# Side-chain requirements of a nanobody designed against a DUF1330 protein

The target is a DUF1330 domain-containing protein from Hyphomicrobiales: MPALVIAEVRPRAAEKLGEYSAAAASTIAAFGGEFVHRGKFVEALSGSTTGHGLGIIRFPDLQAAKDWFMSPEYQAIAPLREEAADMSFRLYEVAG

The starting binder is a nanobody (VHH): EVKLVESGGGLVQPGGSLRLSCAASGGKFDIYVYGWYRQTPGKQRDLVADIDVFGLTDYGDSVKGRFTISRDNTKNTVYLQMNSLKPEDTAVYYCARGRGYGFYFDPDELDYWGQGTQVTVSS

Computed backbone of the complex, before any changes:
């Protein structure tokens, strides 16, 4: 069953976010991950949020997504991620 | 200084193909989003296609299935492959760079533009 990682991004430093994203791309690809959508926040239809950007990454399964996130290669860029933006990542399993 | 230089435009018959190139210099390439826009006289520039750091693409409705945007980070170049060209595709085509949000892209936040290349599709 495929997995989705939902990233919500509030940028702090735009150029650093570009640097983080470029570095993250190869780590995502190494675990079979693929960006399938990106989005701009428009409004909350209910509840409160301060989201700015949306990324949706598909992985072959839950284990691939977890292995990616915990990989030494991805974790090495976590300090850059923290400088670049407030990000949240949520992991979902989806039916085919 | 960031510069974007388009090339590959020209005259082509309906049904033909062209490949546009946008050579970027003067900054980091691989951390930015790039897009192609087109403009006919008296109209605003319209989005043709964009491509982000991850290679995720988006297309204007009128070009979906006919045009393909791509990027080559080793050559600092963005491409637009245009197939099945129609007279309605006649325009000046511009390359543009988005601000460096990585996988977040706001088409209203473009910071550099090329000078444009003319594409003419006529029978």
């Amino acid at each position: 069953m495929p997995a989705l990682v939902i990233a919500e991004v509030r940028p702090r430093a735009a150029e650093k976010l570009g640097e983080y994203s470029a570095a993250a791309a190869s780590t995502i690809a190494a675990f079979g991950g693929e960006f399938v959508h990106r989005g701009k926040f428009v409004e909350a239809l209910s509840g409160s949020t301060t989201g700015h950007g949306l990324g949706i990454i598909r992985f072959p399964d839950l284990q691939a997504a977890k292995d990616w996130f915990m990989s030494p290669e991805y974790q090495a860029i976590a300090p850059l991620r923290e400088e670049a933006a407030d990000m949240s990542f949520r992991l979902y399993e989806v039916a085919g | 200084e960031v510069k974007l230089v388009e090339s590959g435009g020209g005259l082509v018959q309906p049904g033909g193909s062209l490949r546009l190139s946008c050579a970027a210099s003067g900054g980091k390439f691989d951390i930015y989003v790039y897009g192609w826009y087109r403009q006919t006289p008296g109209k605003q520039r319209d989005l043709v296609a964009d491509i982000d750091v991850f290679g995720l693409t988006d297309y204007g409705d009128s070009v979906k299935g006919r045009f393909t945007i791509s990027r080559d980070n080793t050559k600092n170049t963005v491409y637009l492959q245009m197939n099945s060209l129609k007279p309605e595709d006649t325009a000046v085509y511009y390359c543009a760079r988005g601000r460096g949000y990585g996988f977040y892209f706001d088409p209203d936040e473009l910071d550099y533009w090329g000078q444009g290349t003319q594409v003419t599709v006529s029978s």

The site spans a helical face of the target, from A14 to I28, and neighbouring strands. It offers acidic E15 and E19, basic R38 and K40, and nonpolar V9, P11, L17 and F35. The binder's CDR1 loop meets the helical face, while CDR2 and CDR3 reach both regions. Numbering is sequential along each chain and follows no antibody scheme.

All structures and outcomes here come from computation, with no affinity measured. Each mutant carries substitutions in the binder and is compared with the baseline, the best design so far.

## 1. I31R, Y32Q and D108Y

In CDR1, I31 rests against target G18 and E19, and Y32 grazes target E15; D108 in CDR3 has no steady contact. Computed binding goes down sharply. No reliable pose emerges, and the loss cannot be assigned to any one substitution.

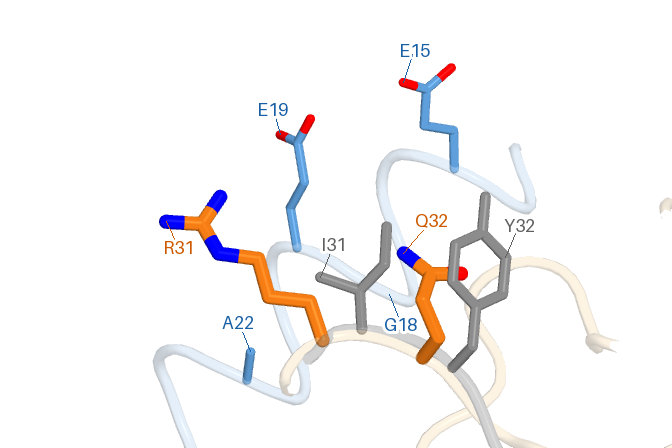
I31R and Y32Q near target E15, G18, E19 and A22, with old side chains gray, new ones orange and target residues blue. Only one of the repeated predictions is pictured each time, with dashes for its possible hydrogen bonds; the description keeps to bonds found in a majority of the models.

## 2. I31A and F105Y

This mutant shortens I31, beside target G18 and E19, and adds a hydroxyl to CDR3's F105, which lies on target R38. The pair is predicted to be harmful. The binder's placement becomes uncertain, possibly because alanine covers too little of the helix.

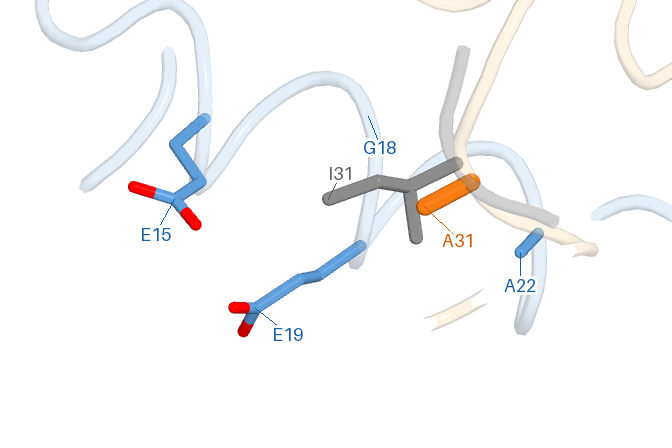
I31A beside target E15, G18, E19 and A22.

## 3. F105Y

Here F105, against target R38, changes alone. Predicted affinity is essentially unchanged. Tyrosine keeps that contact, and binder Y32 settles against target E15. This points to I31A as the likelier liability in mutant 2.

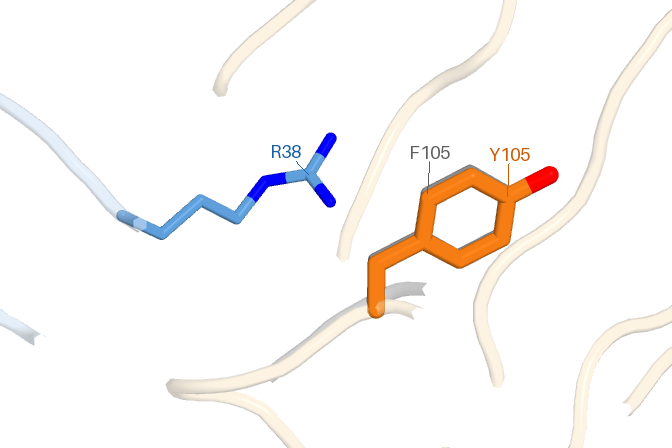
F105Y beside target R38.

## 4. F54D

F54 in CDR2 spans target S21, A25 and F35, between helix and strand. With aspartate there, the design is less likely to bind, by the model. No dependable pose remains; a plausible cause is the cost of stripping water from a charge at a largely nonpolar patch.

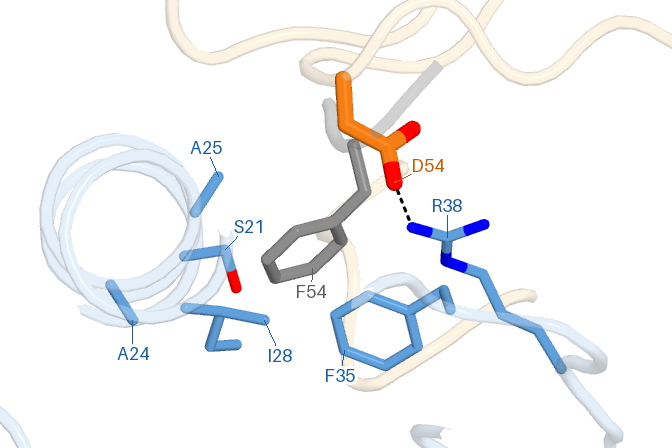
F54D among target S21, A24, A25, I28, F35 and R38.

## 5. D30T and Y101R

D30 in CDR1 skims target A22, while Y101 in CDR3 lies against target P11, A14 and L17. Computed binding holds level. T30 still skims A22, but R101 only brushes P11 and L17. Binder G100 loses its backbone hydrogen bond to target G18, while binder F103 gains a backbone hydrogen bond to target R38, which may compensate.

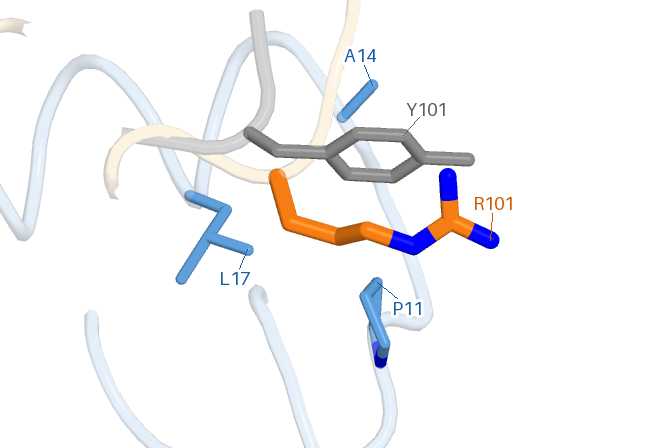
Y101R near target P11, A14 and L17.

## 6. D52S, V53I and G102R

In CDR2, D52 forms a salt bridge with target R38, and V53 sits on target S21 and A22. G102 in CDR3 lightly contacts target L17, G18 and S21. Predicted affinity is much lower, and the complex is poorly defined. Larger side chains at 53 and 102 may crowd the helix, although neither is tested alone.

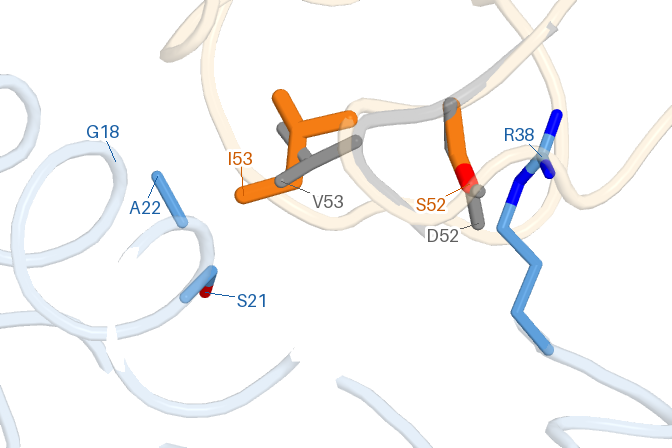
V53I and D52S, laid onto the baseline pose, near target G18, S21, A22 and R38.

## 7. I31Q and D50W

I31 covers target G18 and E19, and D50 in CDR2 pairs with target R38. The substitutions are predicted to be harmless. Q31 preserves the helix contacts, suggesting that a polar side chain of adequate size can serve. W50 finds no steady partner, and binder G100 loses its hydrogen bond to target G18, without evident net cost.

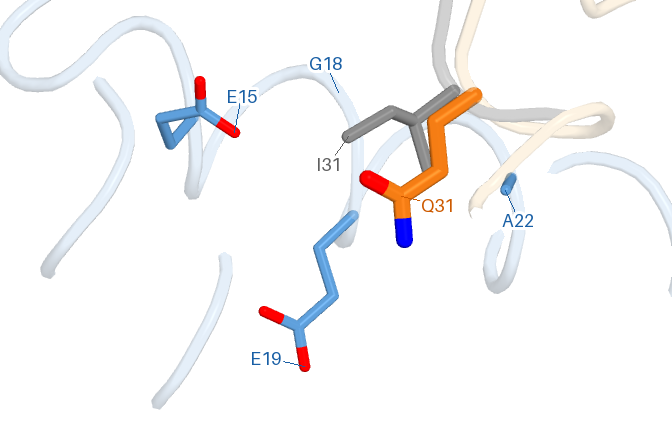
I31Q beside target E15, G18, E19 and A22.

## 8. K28Y and F54M

K28 in CDR1 makes a salt bridge with target E19, and F54 contacts target S21, A25 and F35. By the model, this mutant is far less likely to bind. Losing the charge pair and the rigid ring together may be costly, but there is no trustworthy pose to confirm this.

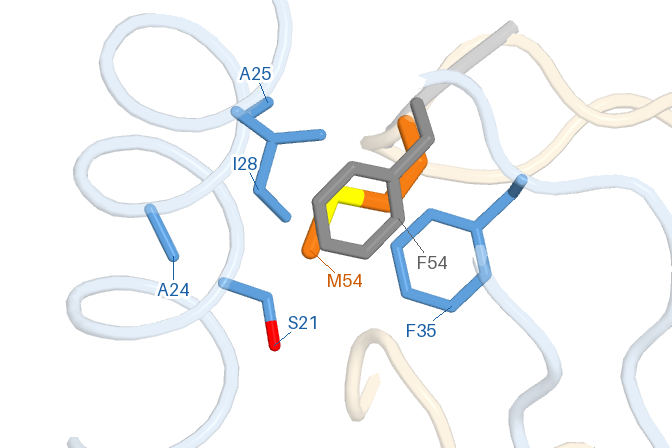
F54M among target S21, A24, A25, I28 and F35.

## 9. K28R, F54S and D106N

K28 pairs with target E19, F54 spans target S21, A25 and F35, and D106 in CDR3 pairs with target K40. Predicted affinity stays about the same. Both salt bridges fade to glancing contacts, and S54 retains only F35. Binder F103 gains target S21, and binder Y104 trades target K40 for P11, so CDR3 may compensate for the missing ring.

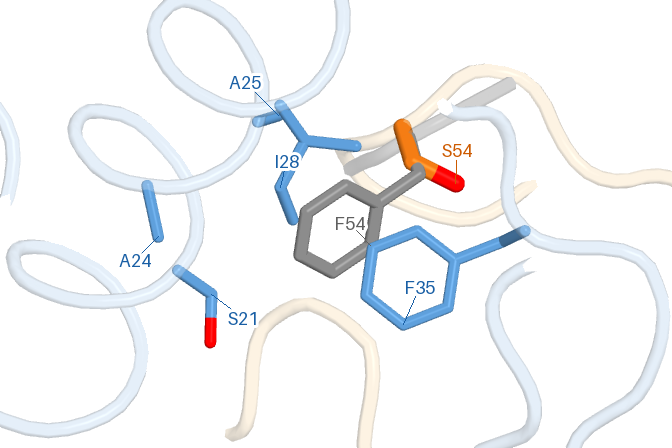
F54S among target S21, A24, A25, I28 and F35.

## 10. K28R

The lysine paired with target E19 now changes alone. This is predicted to be harmless. R28 merely brushes E19, which suggests that the salt bridge is dispensable, at least while the position stays positive.

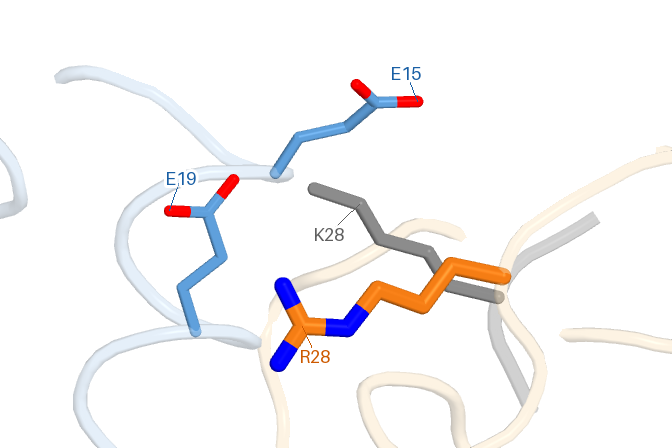
K28R near target E15 and E19.

## 11. D52E, F105K and D106S

D52 and F105 both contact target R38, while D106 pairs with target K40. Computed binding shows little change. E52 only grazes R38, and K105 and S106 have no steady partners. Binder D50 also loses its bridge to R38, and binder Y104 leaves K40. The contacts do not explain why these losses are tolerated.

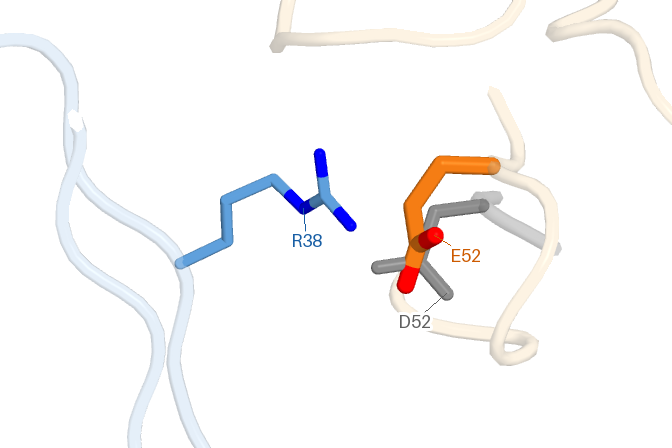
D52E beside target R38.

## 12. F54K, G102W and D106L

F54 lies on target S21, A25 and F35, G102 skims the target helix, and D106 bridges to target K40. The combination is predicted to be very harmful, leaving no credible pose. A buried charge at 54 or crowding at 102 could be responsible, echoing mutants 4 and 6.

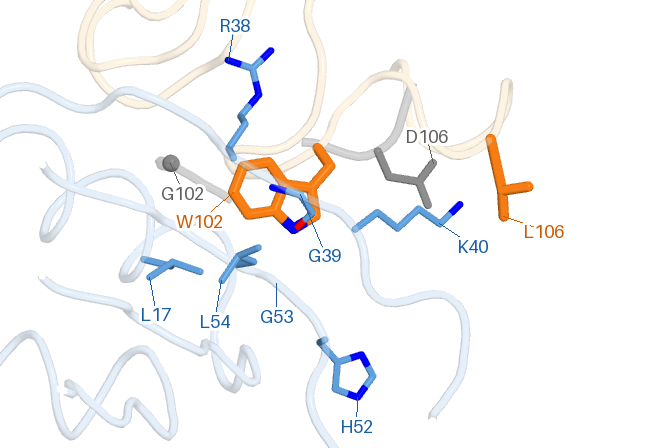
G102W and D106L, laid onto the baseline pose, near target L17, R38, G39, K40 and G53.

## 13. I31G

This substitution removes the side chain lying over target G18 and E19. Predicted affinity is lower, and the model cannot place the binder reliably. Target G18 has no side chain, so the binder probably has to fill the space above it, as isoleucine and glutamine can.

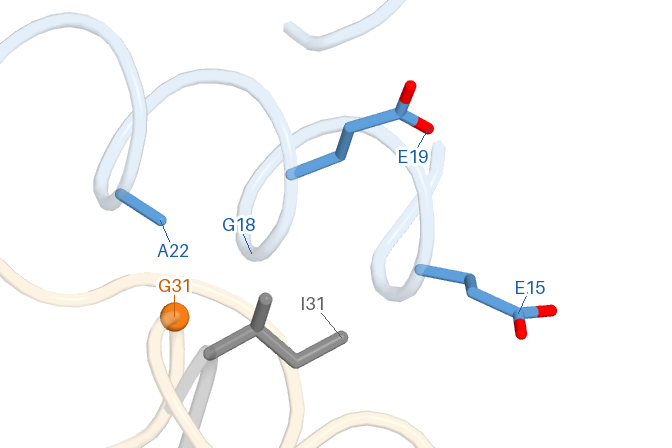
I31G beside target E15, G18, E19 and A22.

## 14. D52N

D52, packed against target R38 in a salt bridge, becomes a neutral amide of similar shape. Computed binding goes up, and this mutant becomes the baseline. N52 makes only light contact with target F35 and R38, which does not itself explain the gain. A neutral group may be easier to bury beside binder F54 and L56.

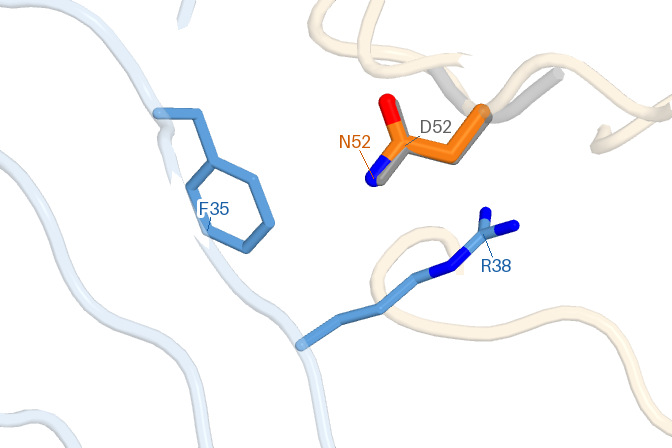
D52N near target F35 and R38.

## 15. D50S, N52D and Y101N

In the new baseline, D50 pairs with target R38, N52 grazes target F35 and R38, and Y101 rests on target P11 and A14. The mutant is about as likely to bind, by the model, so the baseline keeps N52. D52 restores its salt bridge as position 50 loses its own, N101 brushes target A14 and L17, and binder L56 leaves target F35 and V36. One acid across positions 50 and 52 may suffice, though Y101N clouds the comparison.

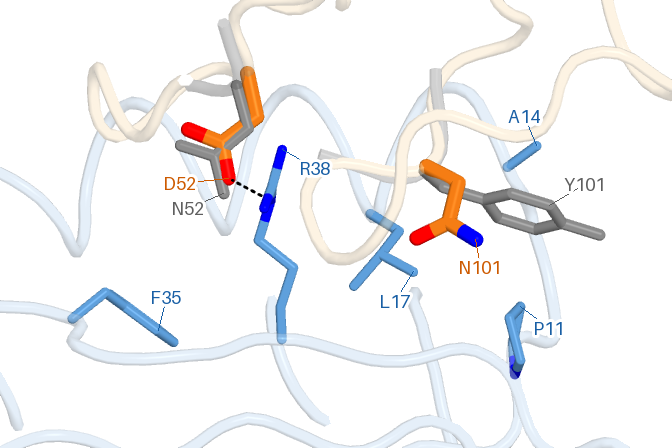
Y101N and N52D near target P11, A14, L17, F35 and R38.

## 16. K28L, F54E and L56I

K28 pairs with target E19, F54 contacts target S21, A25, I28 and F35, and L56 in CDR2 lies along the target strand from F35 to R38. Computed binding goes down steeply, with no convincing pose. Charge at 54 is again a suspect, but the other substitutions may contribute.

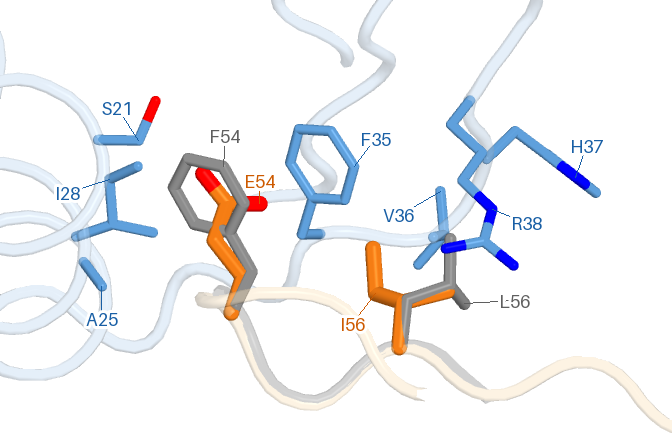
F54E and L56I, laid onto the baseline pose, near target S21, A25, I28 and F35 to R38.

## 17. V33D, G100A and P107E

Neither V33 in CDR1 nor P107 in CDR3 has a steady contact, and G100 just reaches target A14. Together the substitutions are predicted to be helpful, and all enter the baseline. A100 brushes target L17 and G18, and binder Y104 gains target G39. D33 and E107 have no steady partners, so their effect, if any, may come through loop shape or attraction to the target's basic strand.

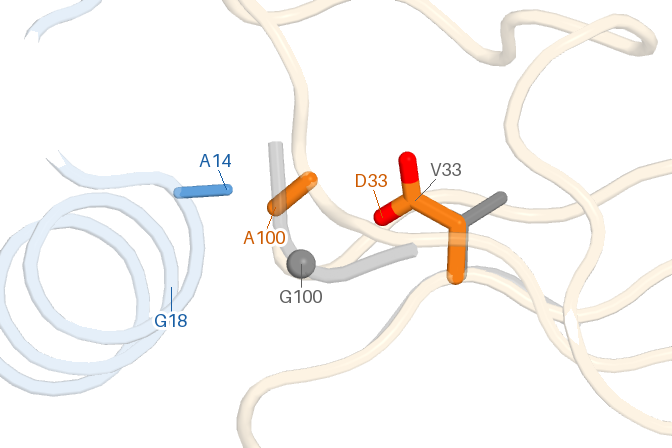
G100A and V33D with target A14 and G18.

## 18. A100G and F105Y

A100 lightly contacts target L17 and G18, while F105 now only grazes target R38. Predicted affinity is higher, and both substitutions are kept. G100 has no steady contact, but Y105 lies against target P11 and L17. Binder D33 forms a salt bridge with target R38, binder D30 and F103 gain target A22 and L17 respectively, and binder I31 loses target E15. F105Y alone is neutral in mutant 3, so the ring's relocation may depend on the substitutions acquired since, perhaps aided by glycine's flexibility.

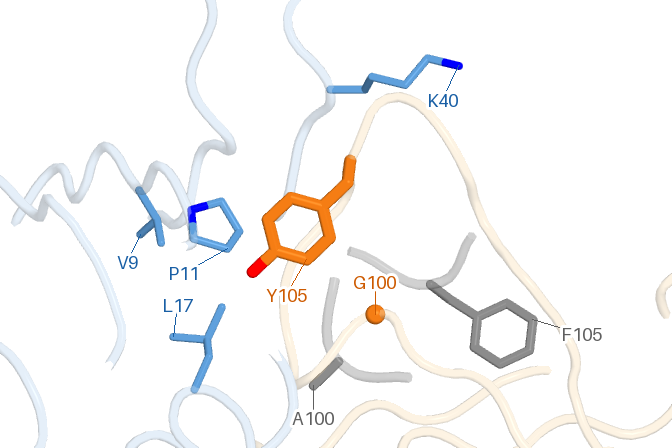
F105Y and A100G, with the old binder laid onto the new pose, near target V9, P11, L17 and K40.

## The final design and what the predictions favor

The best design overall is mutant 18: EVKLVESGGGLVQPGGSLRLSCAASGGKFDIYDYGWYRQTPGKQRDLVADINVFGLTDYGDSVKGRFTISRDNTKNTVYLQMNSLKPEDTAVYYCARGRGYGFYYDEDELDYWGQGTQVTVSS

It differs from the start by V33D, D52N, F105Y and P107E. Its predicted affinity is much higher, and its interface is modelled with confidence.

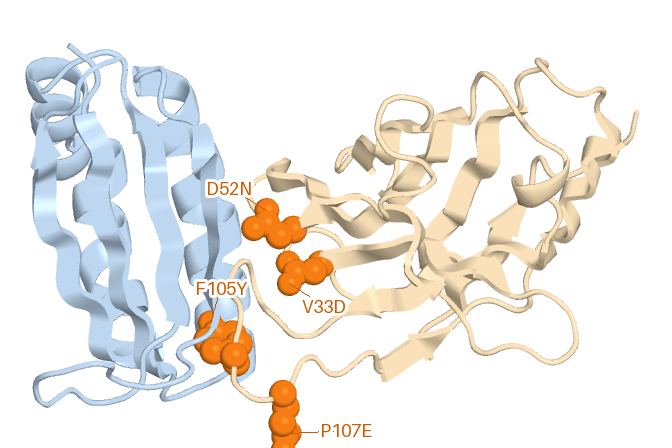
The final complex, with the target pale blue, the binder pale orange and side chains that differ from the start as orange spheres.

Along the helical face, the predictions favor a medium-sized, uncharged side chain at binder position 31 to cover target G18 and E19. Binder V53, F54 and L56 extend a nonpolar surface from helix to strand, although serine at 54 is tolerated in one combination. In CDR3, the favored design uses aromatic rings: Y101, F103 and Y105 cover the region of target V9, P11 and L17, while Y104 follows target R38 to K40.

Around target R38, the preferred arrangement is acidic D33 and D50 with neutral N52. Individual salt bridges appear negotiable, since several disappear without a net predicted penalty. The predictions argue against trimming binder position 31 to glycine or alanine and against charge at 54, most clearly aspartate. On the weaker evidence of combined substitutions, they also favor keeping position 102 small.